The target was ATP synthase subunit delta from Bacteroidota.

Target sequence: MNQGKIHVRYARALFEAGKEKGILPELHHDMAGLLGLCRDSEEFAGLLGNPVIKNSRKKEILRESLQPFLHAFTLRFVLLVTDNNRENALPGICRDFLDMVRADRGILPVALTTAQPLSSGSLDRIREVLQHETGKEIELTQRIKPEILGGMVLRIEDLQYDGSITTQLKKIRNALEAR

Starting nanobody, numbered sequentially: QVQLVESGGGLVQAGGSLRLSCAVSGRTFLIGPMGWFRQAPGKEREFVATIRRSDGSTLYADSVKGRFTISRDTAKNMVFLQMNSLKIEDTALYYCAVSALAFNPRTGKLTPKEYWGQGTQVTVSS

Predicted starting complex, target first:
């Protein structure tokens, strides 16, 4: 089954309800926190992915652990996802929701992969170029992969660029300026 | 490391007002209840007010009801205490505290933890 379409449906439903209710900041905090738990807690990820645990038991654990920290609407949403046997999709749902918040704010997420850390000045220059060319606020993240041997990879949503550091900077400008 | 930084304390005349702020920084997963406590010289630390980050519900100590208002800014992970009609008895060191869901690396489990600021002094003069 296509999990991507399921992720988007749940995420859009939550996003639209959050806009209508005026609670997007609360949902944003909650969904970012839940995504972090999915990534960083083997216990949490294991609970979501365990097919042997009954839904009623998963819901009990989720309610007990998360109720003090989540908005009531977020908690109901998580429990609904679990009732529908979609708790495995929760990480993707969180990612899609956060992408919808970024798009609503005009924020463009950009991932930059380099062989070595770039200086803060270089990162600021890249952010400035991207902001100028796209008209959006840039959320720049850096990942270090020494195996690319001095090149860089820039990912803007579904786009990816490749080359050396110097060539990458030229490619970034050319790609953003191409029309 | 979670850090809490209070601000807004100072010297004020009785009947006056102050607004305390607390900024929560550092790595957390989910922030839950946030609050203010105070400690006067020679006394035990006492509860002042709490607010749930998620829905804004509040609780106040009887001694401050009607005079103090707690609020929060969810986007900035901040909590505030508006203190009106201040009395000499309100003189104390005011502490910000939060409960947050944190990963315990020793056990691998998610547990609530309480974090405390260093405090900001409020002095009410006659």
């Amino acid at each position: 089954m296509n999990q991507g379409k399921i992720h988007v449906r749940y995420a859009r439903a939550l996003f639209e309800a959050g806009k209508e209710k005026g609670i997007l900041p609360e949902l944003h905090h909650d969904m970012a926190g839940l995504l972090g738990l999915c990534r960083d807690s083997e216990e949490f990820a294991g609970l979501l992915g365990n097919p042997v645990i009954k839904n009623s038991r998963k819901k009990e654990i989720l309610r007990e652990s998360l109720q003090p920290f989540l908005h009531a609407f977020t908690l109901r949403f998580v429990l609904l996802v679990t009732d529908n046997n979609r708790e495995n999709a929760l990480p993707g749902i969180c990612r899609d929701f956060l992408d919808m918040v970024r798009a609503d704010r005009g924020i463009l997420p950009v991932a930059l992969t380099t062989a070595q850390p770039l200086s803060s000045g270089s990162l600021d220059r890249i952010r400035e170029v991207l902001q100028h060319e796209t008209g959006k606020e840039i959320e720049l993240t850096q990942r270090i992969k020494p195996e690319i041997l001095g090149g860089m990879v820039l990912r803007i949503e579904d786009l990816q660029y490749d080359g050396s550091i110097t060539t990458q900077l030229k490619k970034i400008r050319n790609a953003l300026e191409a029309r | 490391q979670v850090q809490l930084v209070e601000s807004g304390g100072g010297l004020v005349q009785a009947g006056g007002s102050l607004r305390l702020s607390c900024a929560v920084s550092g790595r957390t997963f989910l922030i839950g209840p946030m609050g203010w406590f105070r400690q006067a010289p020679g006394k035990e630390r006492e509860f002042v007010a709490t607010i749930r980050r998620s829905d804004g519900s509040t609780l106040y100590a009887d001694s401050v009801k009607g005079r103090f208002t707690i609020s929060r800014d969810t986007a900035k992970n901040m909590v505030f205490l508006q203190m009106n009609s201040l009395k000499i008895e309100d003189t104390a060191l005011y502490y910000c505290a939060v409960s947050a869901l944190a990963f315990n690396p020793r056990t691998g489990k998610l547990t609530p933890k309480e974090y405390w600021g260093q405090g900001t002094q409020v002095t009410v003069s006659s």

All structures and outcomes here are computational predictions, untested by experiment.

The first variant, P33M in the binder's CDR1, gave a predicted gain and became the working design. Pro33 had only grazed the target's Pro68, and methionine made no lasting contact, so the interface did not explain the result.

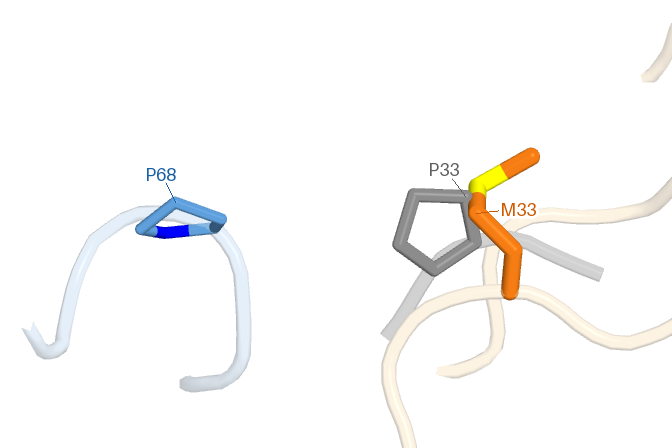
P33M near the target's Pro68, with the old side chain gray, the new one orange and target residues blue. Here and below, any dashes link polar atoms that lie close in one sampled model; a bond that most other predictions lack is treated as absent in the text.

F29I/R53W/N104D scored far below the working design. In CDR2, Arg53 had formed a salt bridge with the target's Asp30 and a hydrogen bond to its Phe69 backbone; tryptophan, being uncharged, kept only the packing against target His29. Ile29 in CDR1 lost phenylalanine's contacts with target Gly36 and Leu37, while position 104 in CDR3 stayed uninvolved. The missing salt bridge was a plausible cause, though not an isolated one.

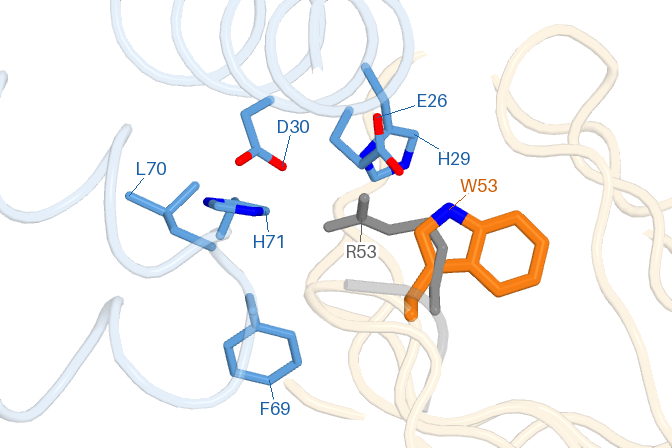
R53W with the target's Glu26, His29, Asp30 and Phe69.

S54A/S99K/E114A came out ahead in the prediction and was carried forward. The changed residues behaved much as before: Ala54 in CDR2 lay against the target's His71, while in CDR3 Lys99 skimmed its Phe69 and Ala114 made no stable contact. Elsewhere, the binder's Thr28 settled against target Gly36 and Leu37 and hydrogen-bonded to Asp40. That may have outweighed the contacts given up by binder Phe29 and Arg52, but no single change could be credited.

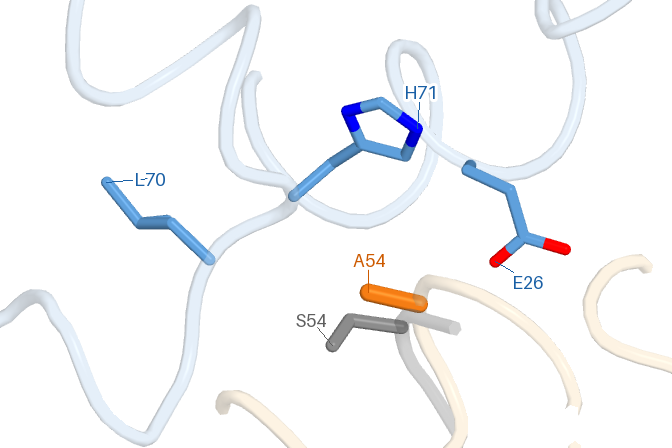
S54A with the target's Glu26, Leu70 and His71.

L30D was strongly disfavored by the calculation, which could no longer place the binder reliably. Leu30 in CDR1 had nestled among the target's Asp30, Gly33, Phe69 and Leu70. Burying a carboxylate in this largely nonpolar pocket, beside another acid, would probably be costly.

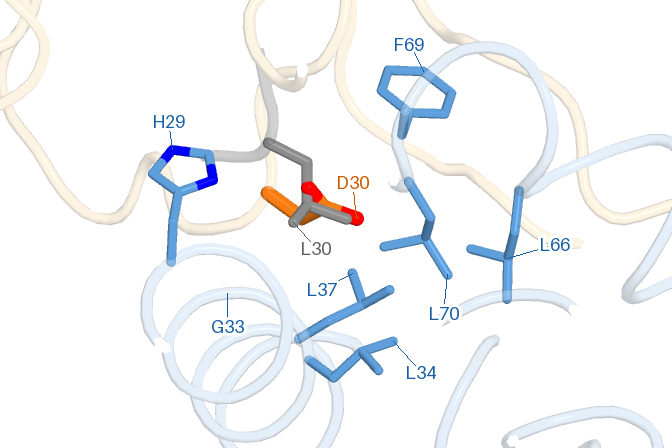
L30D with the target's Gly33, Leu34, Phe69 and Leu70.

F29I/G32N, both in CDR1, brought a predicted loss. Ile29 traded packing against the target's His29 for a backbone hydrogen bond, and Asn32 pressed on target Pro68 and Phe69, which glycine had only brushed. However, the binder's Thr28 left Gly36, Leu37 and Asp40 for the target's Ala32, suggesting that the new contacts came at the price of a displaced loop.

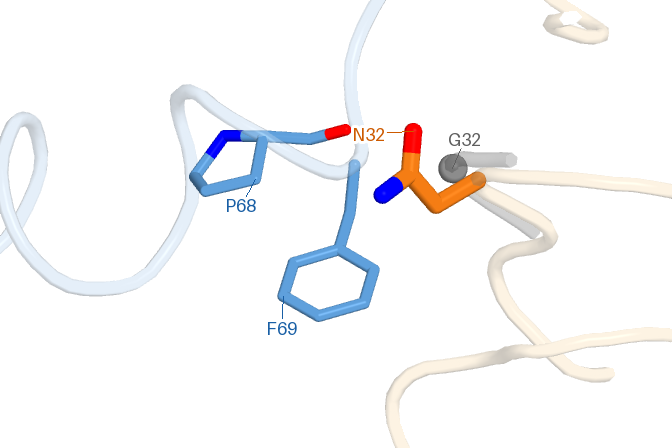
G32N with the target's Pro68 and Phe69.

A54M/A100I/F103Y came out behind in the prediction. Met54 reached beyond the target's His71 to Phe69 and Leu70. In CDR3, Ile100 remained at the fringe of Phe69, and Tyr103 kept target Ser41 but lost Asp40. The binder's Thr28 again lost its partners, which the wider packing at position 54 apparently did not offset.

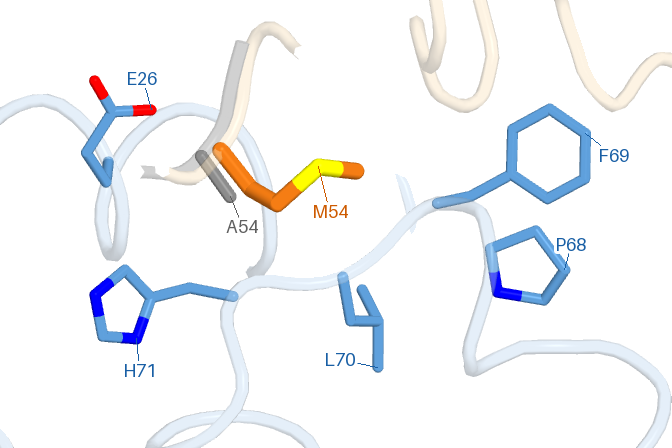
A54M with the target's Phe69, Leu70 and His71.

G32K/A100I scored far below the working design and yielded no trustworthy binding mode. Both original residues had sat at the edge of the target's Phe69, with Gly32 also near Pro68. Because the previous variant had docked with Ile100, lysine was the likelier culprit, perhaps too long and charged for that space.

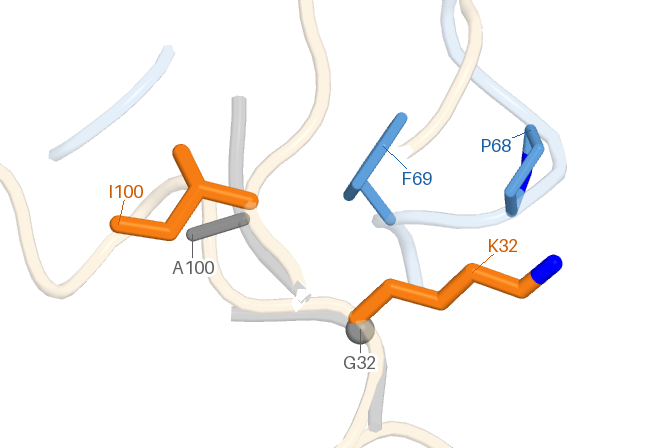
G32K/A100I laid onto the earlier design's pose, with the target's Pro68 and Phe69.

F29I/R53W was expected to reduce affinity sharply. In the working design, Arg53 formed salt bridges with the target's Glu26 and Asp30 and hydrogen bonds to the Glu26 and Phe69 backbones. Tryptophan retained only contact with target His29, which Ile29 now hardly reached. Since F29I had cost less when paired with G32N, losing the arginine seemed the greater harm.

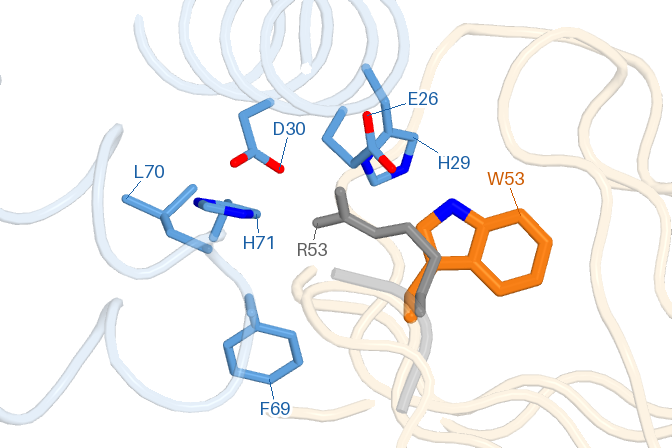
R53W with the target's Glu26, His29, Asp30 and Phe69.

L30I/R53W/A54S produced a large predicted loss, leaving the binder's placement uncertain. The changes affected the pocket beside target Phe69, the salt bridges to its Glu26 and Asp30, and the contact with its His71. Ser54 had been accommodated in the starting design, so suspicion fell mainly on Trp53, although Ile30 could not be assessed separately.

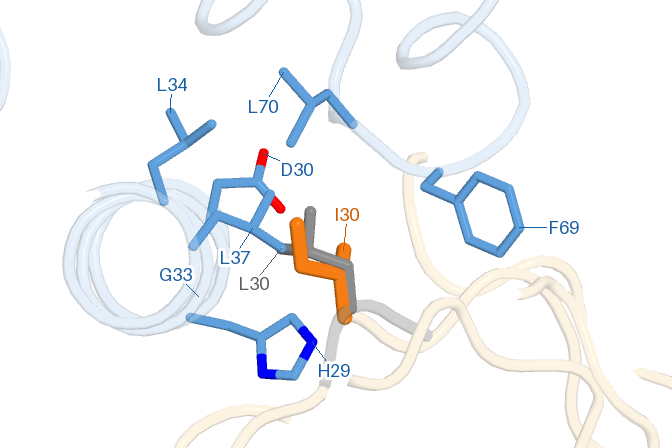
L30I with the target's Asp30, Gly33, Phe69 and Leu70.

T28A/I31S/A100Y came out far behind in the prediction, and none of the new residues held a contact. Alanine lacked the hydroxyl that Thr28 could offer the target's Asp40, and it also lost Gly36 and Leu37. Ser31 gave up both Ile31's packing and its backbone hydrogen bond with target His29. Weakening these CDR1 anchors together probably loosened the loop, though bulky Tyr100 may have contributed.

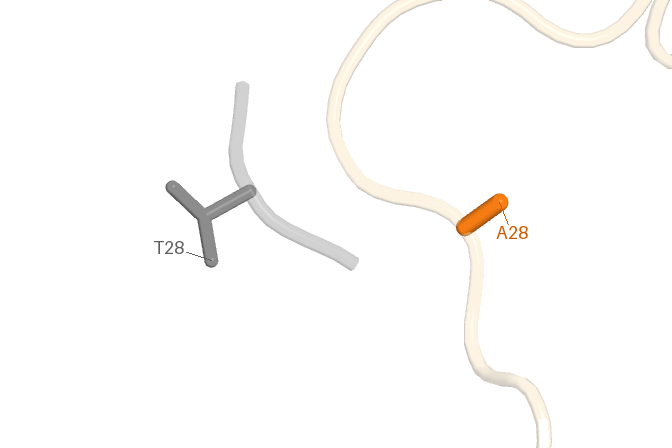
T28A, with the old binder laid onto the new pose and no target residue close enough to draw.

L30I/L110T was favored by the calculation and became the working design. Ile30 kept the target's Gly33, Phe69 and Leu70 but exchanged Asp30 for Leu34, a better chemical match for a hydrocarbon side chain. Thr110 in CDR3 kept target Leu37 and released Ser41, while the binder's Arg52 gained a hydrogen bond to the target's Pro68 backbone. The benefit could not be divided between the changes, but isoleucine now looked an unlikely cause of the loss with L30I/R53W/A54S.

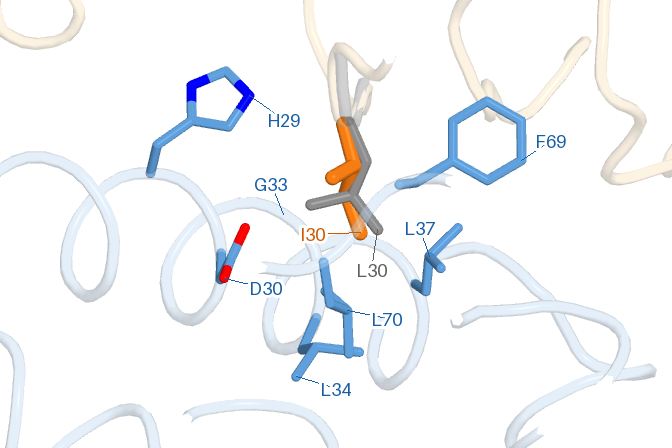
L30I with the target's Gly33, Leu34, Phe69 and Leu70.

F29G/G32I was heavily disfavored by the calculation, and no dependable complex emerged. Glycine removed the ring that had rested against the target's His29, while isoleucine put branched bulk near its Pro68 and Phe69. Either could have upset the shape of CDR1.

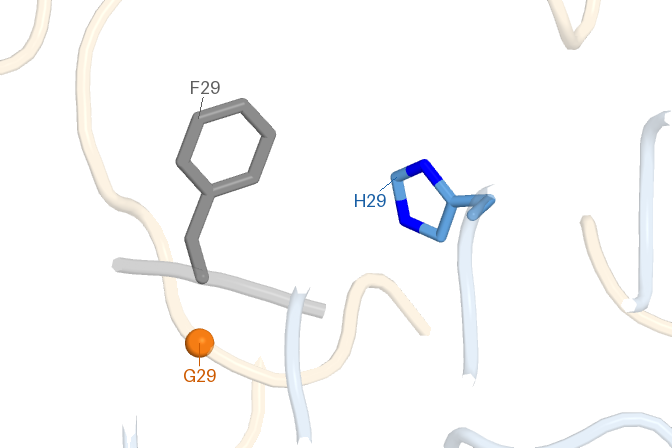
F29G laid onto the earlier design's pose, with the target's His29.

T28I/R53S led to a large predicted loss, and the binder shifted on the target. Ile28, with no hydroxyl, lost the hydrogen bond to target Asp40 along with the neighboring packing. Ser53, short and neutral, could not replace the salt bridges to target Glu26 and Asp30. The binder's Ile30 also slipped away from Leu34 and Leu70, hinting that these polar anchors helped seat it in its pocket.

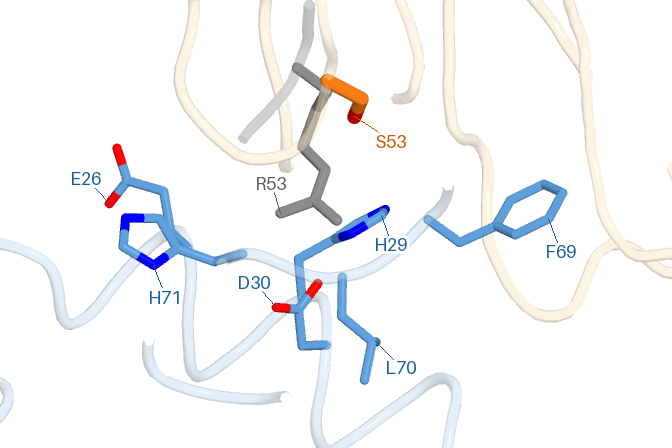
R53S with the target's Glu26, His29, Asp30 and Phe69.

L101G in CDR3 scored far below the working design. Leucine had covered the target's Phe69, which glycine scarcely reached. The binder's Phe103 also lost target Asp40 and its Thr110 lost Leu37, so Leu101 probably both buried the aromatic ring and braced its own loop.

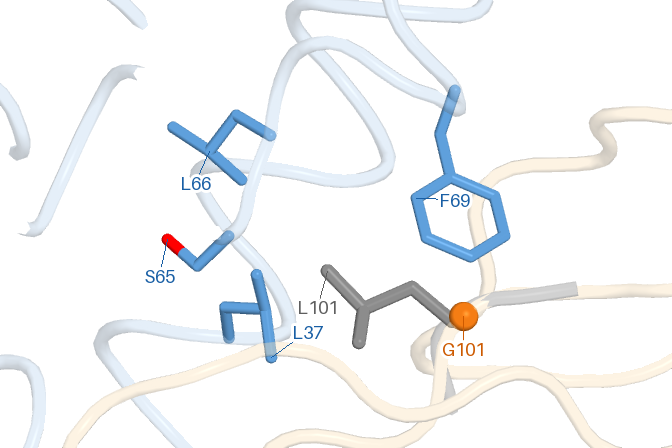
L101G with the target's Leu37, Ser65, Leu66 and Phe69.

I30V was expected to reduce affinity. Valine still met the target's Gly33 and Phe69 but fell short of Leu34 and Leu70. With one carbon fewer, it apparently left the pocket underfilled.

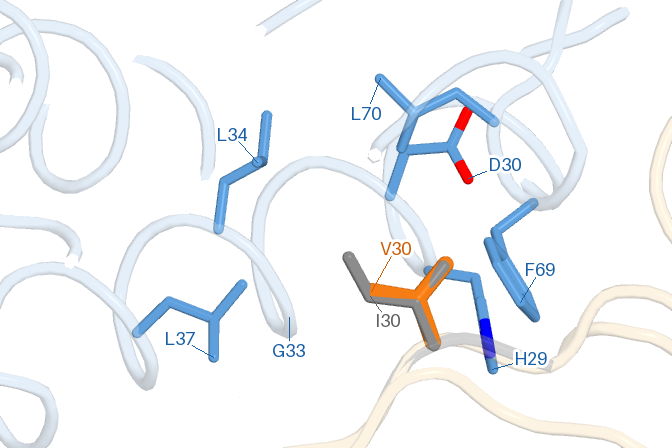
I30V with the target's Gly33, Leu34, Phe69 and Leu70.

F29M/G32F came out well behind in the prediction, by a large margin. Met29 replaced packing on the target's His29 with a backbone hydrogen bond, and Phe32 leaned on target Phe69. As with F29I/G32N, the binder's Thr28 moved to target Ala32 and abandoned Gly36, Leu37 and Asp40, again suggesting a displaced CDR1.

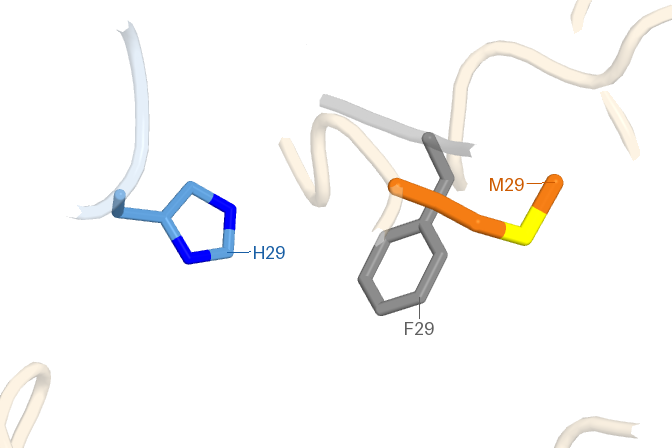
F29M with the target's His29.

The best design overall combined L30I/P33M/S54A/S99K/L110T/E114A. It scored far above the starting nanobody, and its interface was predicted with confidence.

Final sequence: QVQLVESGGGLVQAGGSLRLSCAVSGRTFIIGMMGWFRQAPGKEREFVATIRRADGSTLYADSVKGRFTISRDTAKNMVFLQMNSLKIEDTALYYCAVKALAFNPRTGKTTPKAYWGQGTQVTVSS

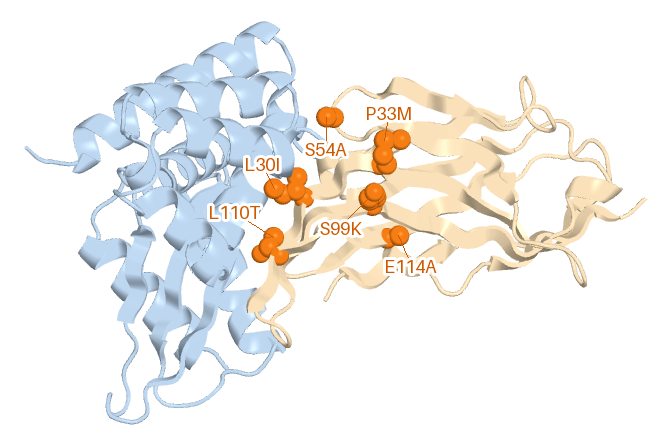
The whole final complex, with the target pale blue, the binder pale orange and side chains that differ from the start as orange spheres.

The predictions favored a binder with a well-filled nonpolar center and polar anchors on either side. At the center, position 30 called for isoleucine or leucine in the pocket lined by target Gly33, Leu34, Phe69 and Leu70, with binder Leu101 also covering Phe69. On one side, binder Arg53 paired with the target's acidic Glu26 and Asp30, supported by a salt bridge from framework Arg72 to Glu26. On the other, binder Arg27 and Thr28 supplied a positive charge and a hydroxyl for target Asp40. The binder's hydrophobic Phe29 and Ile31 lay against target His29.

The clearest things to avoid were an acid or an undersized side chain at binder position 30, and glycine at 101. Variants that replaced Arg53 or Thr28, or put a side chain on Gly32, were also consistently disfavored, although each carried other changes. Extra contacts brought no predicted benefit when Thr28 lost its hold on the target's Asp40.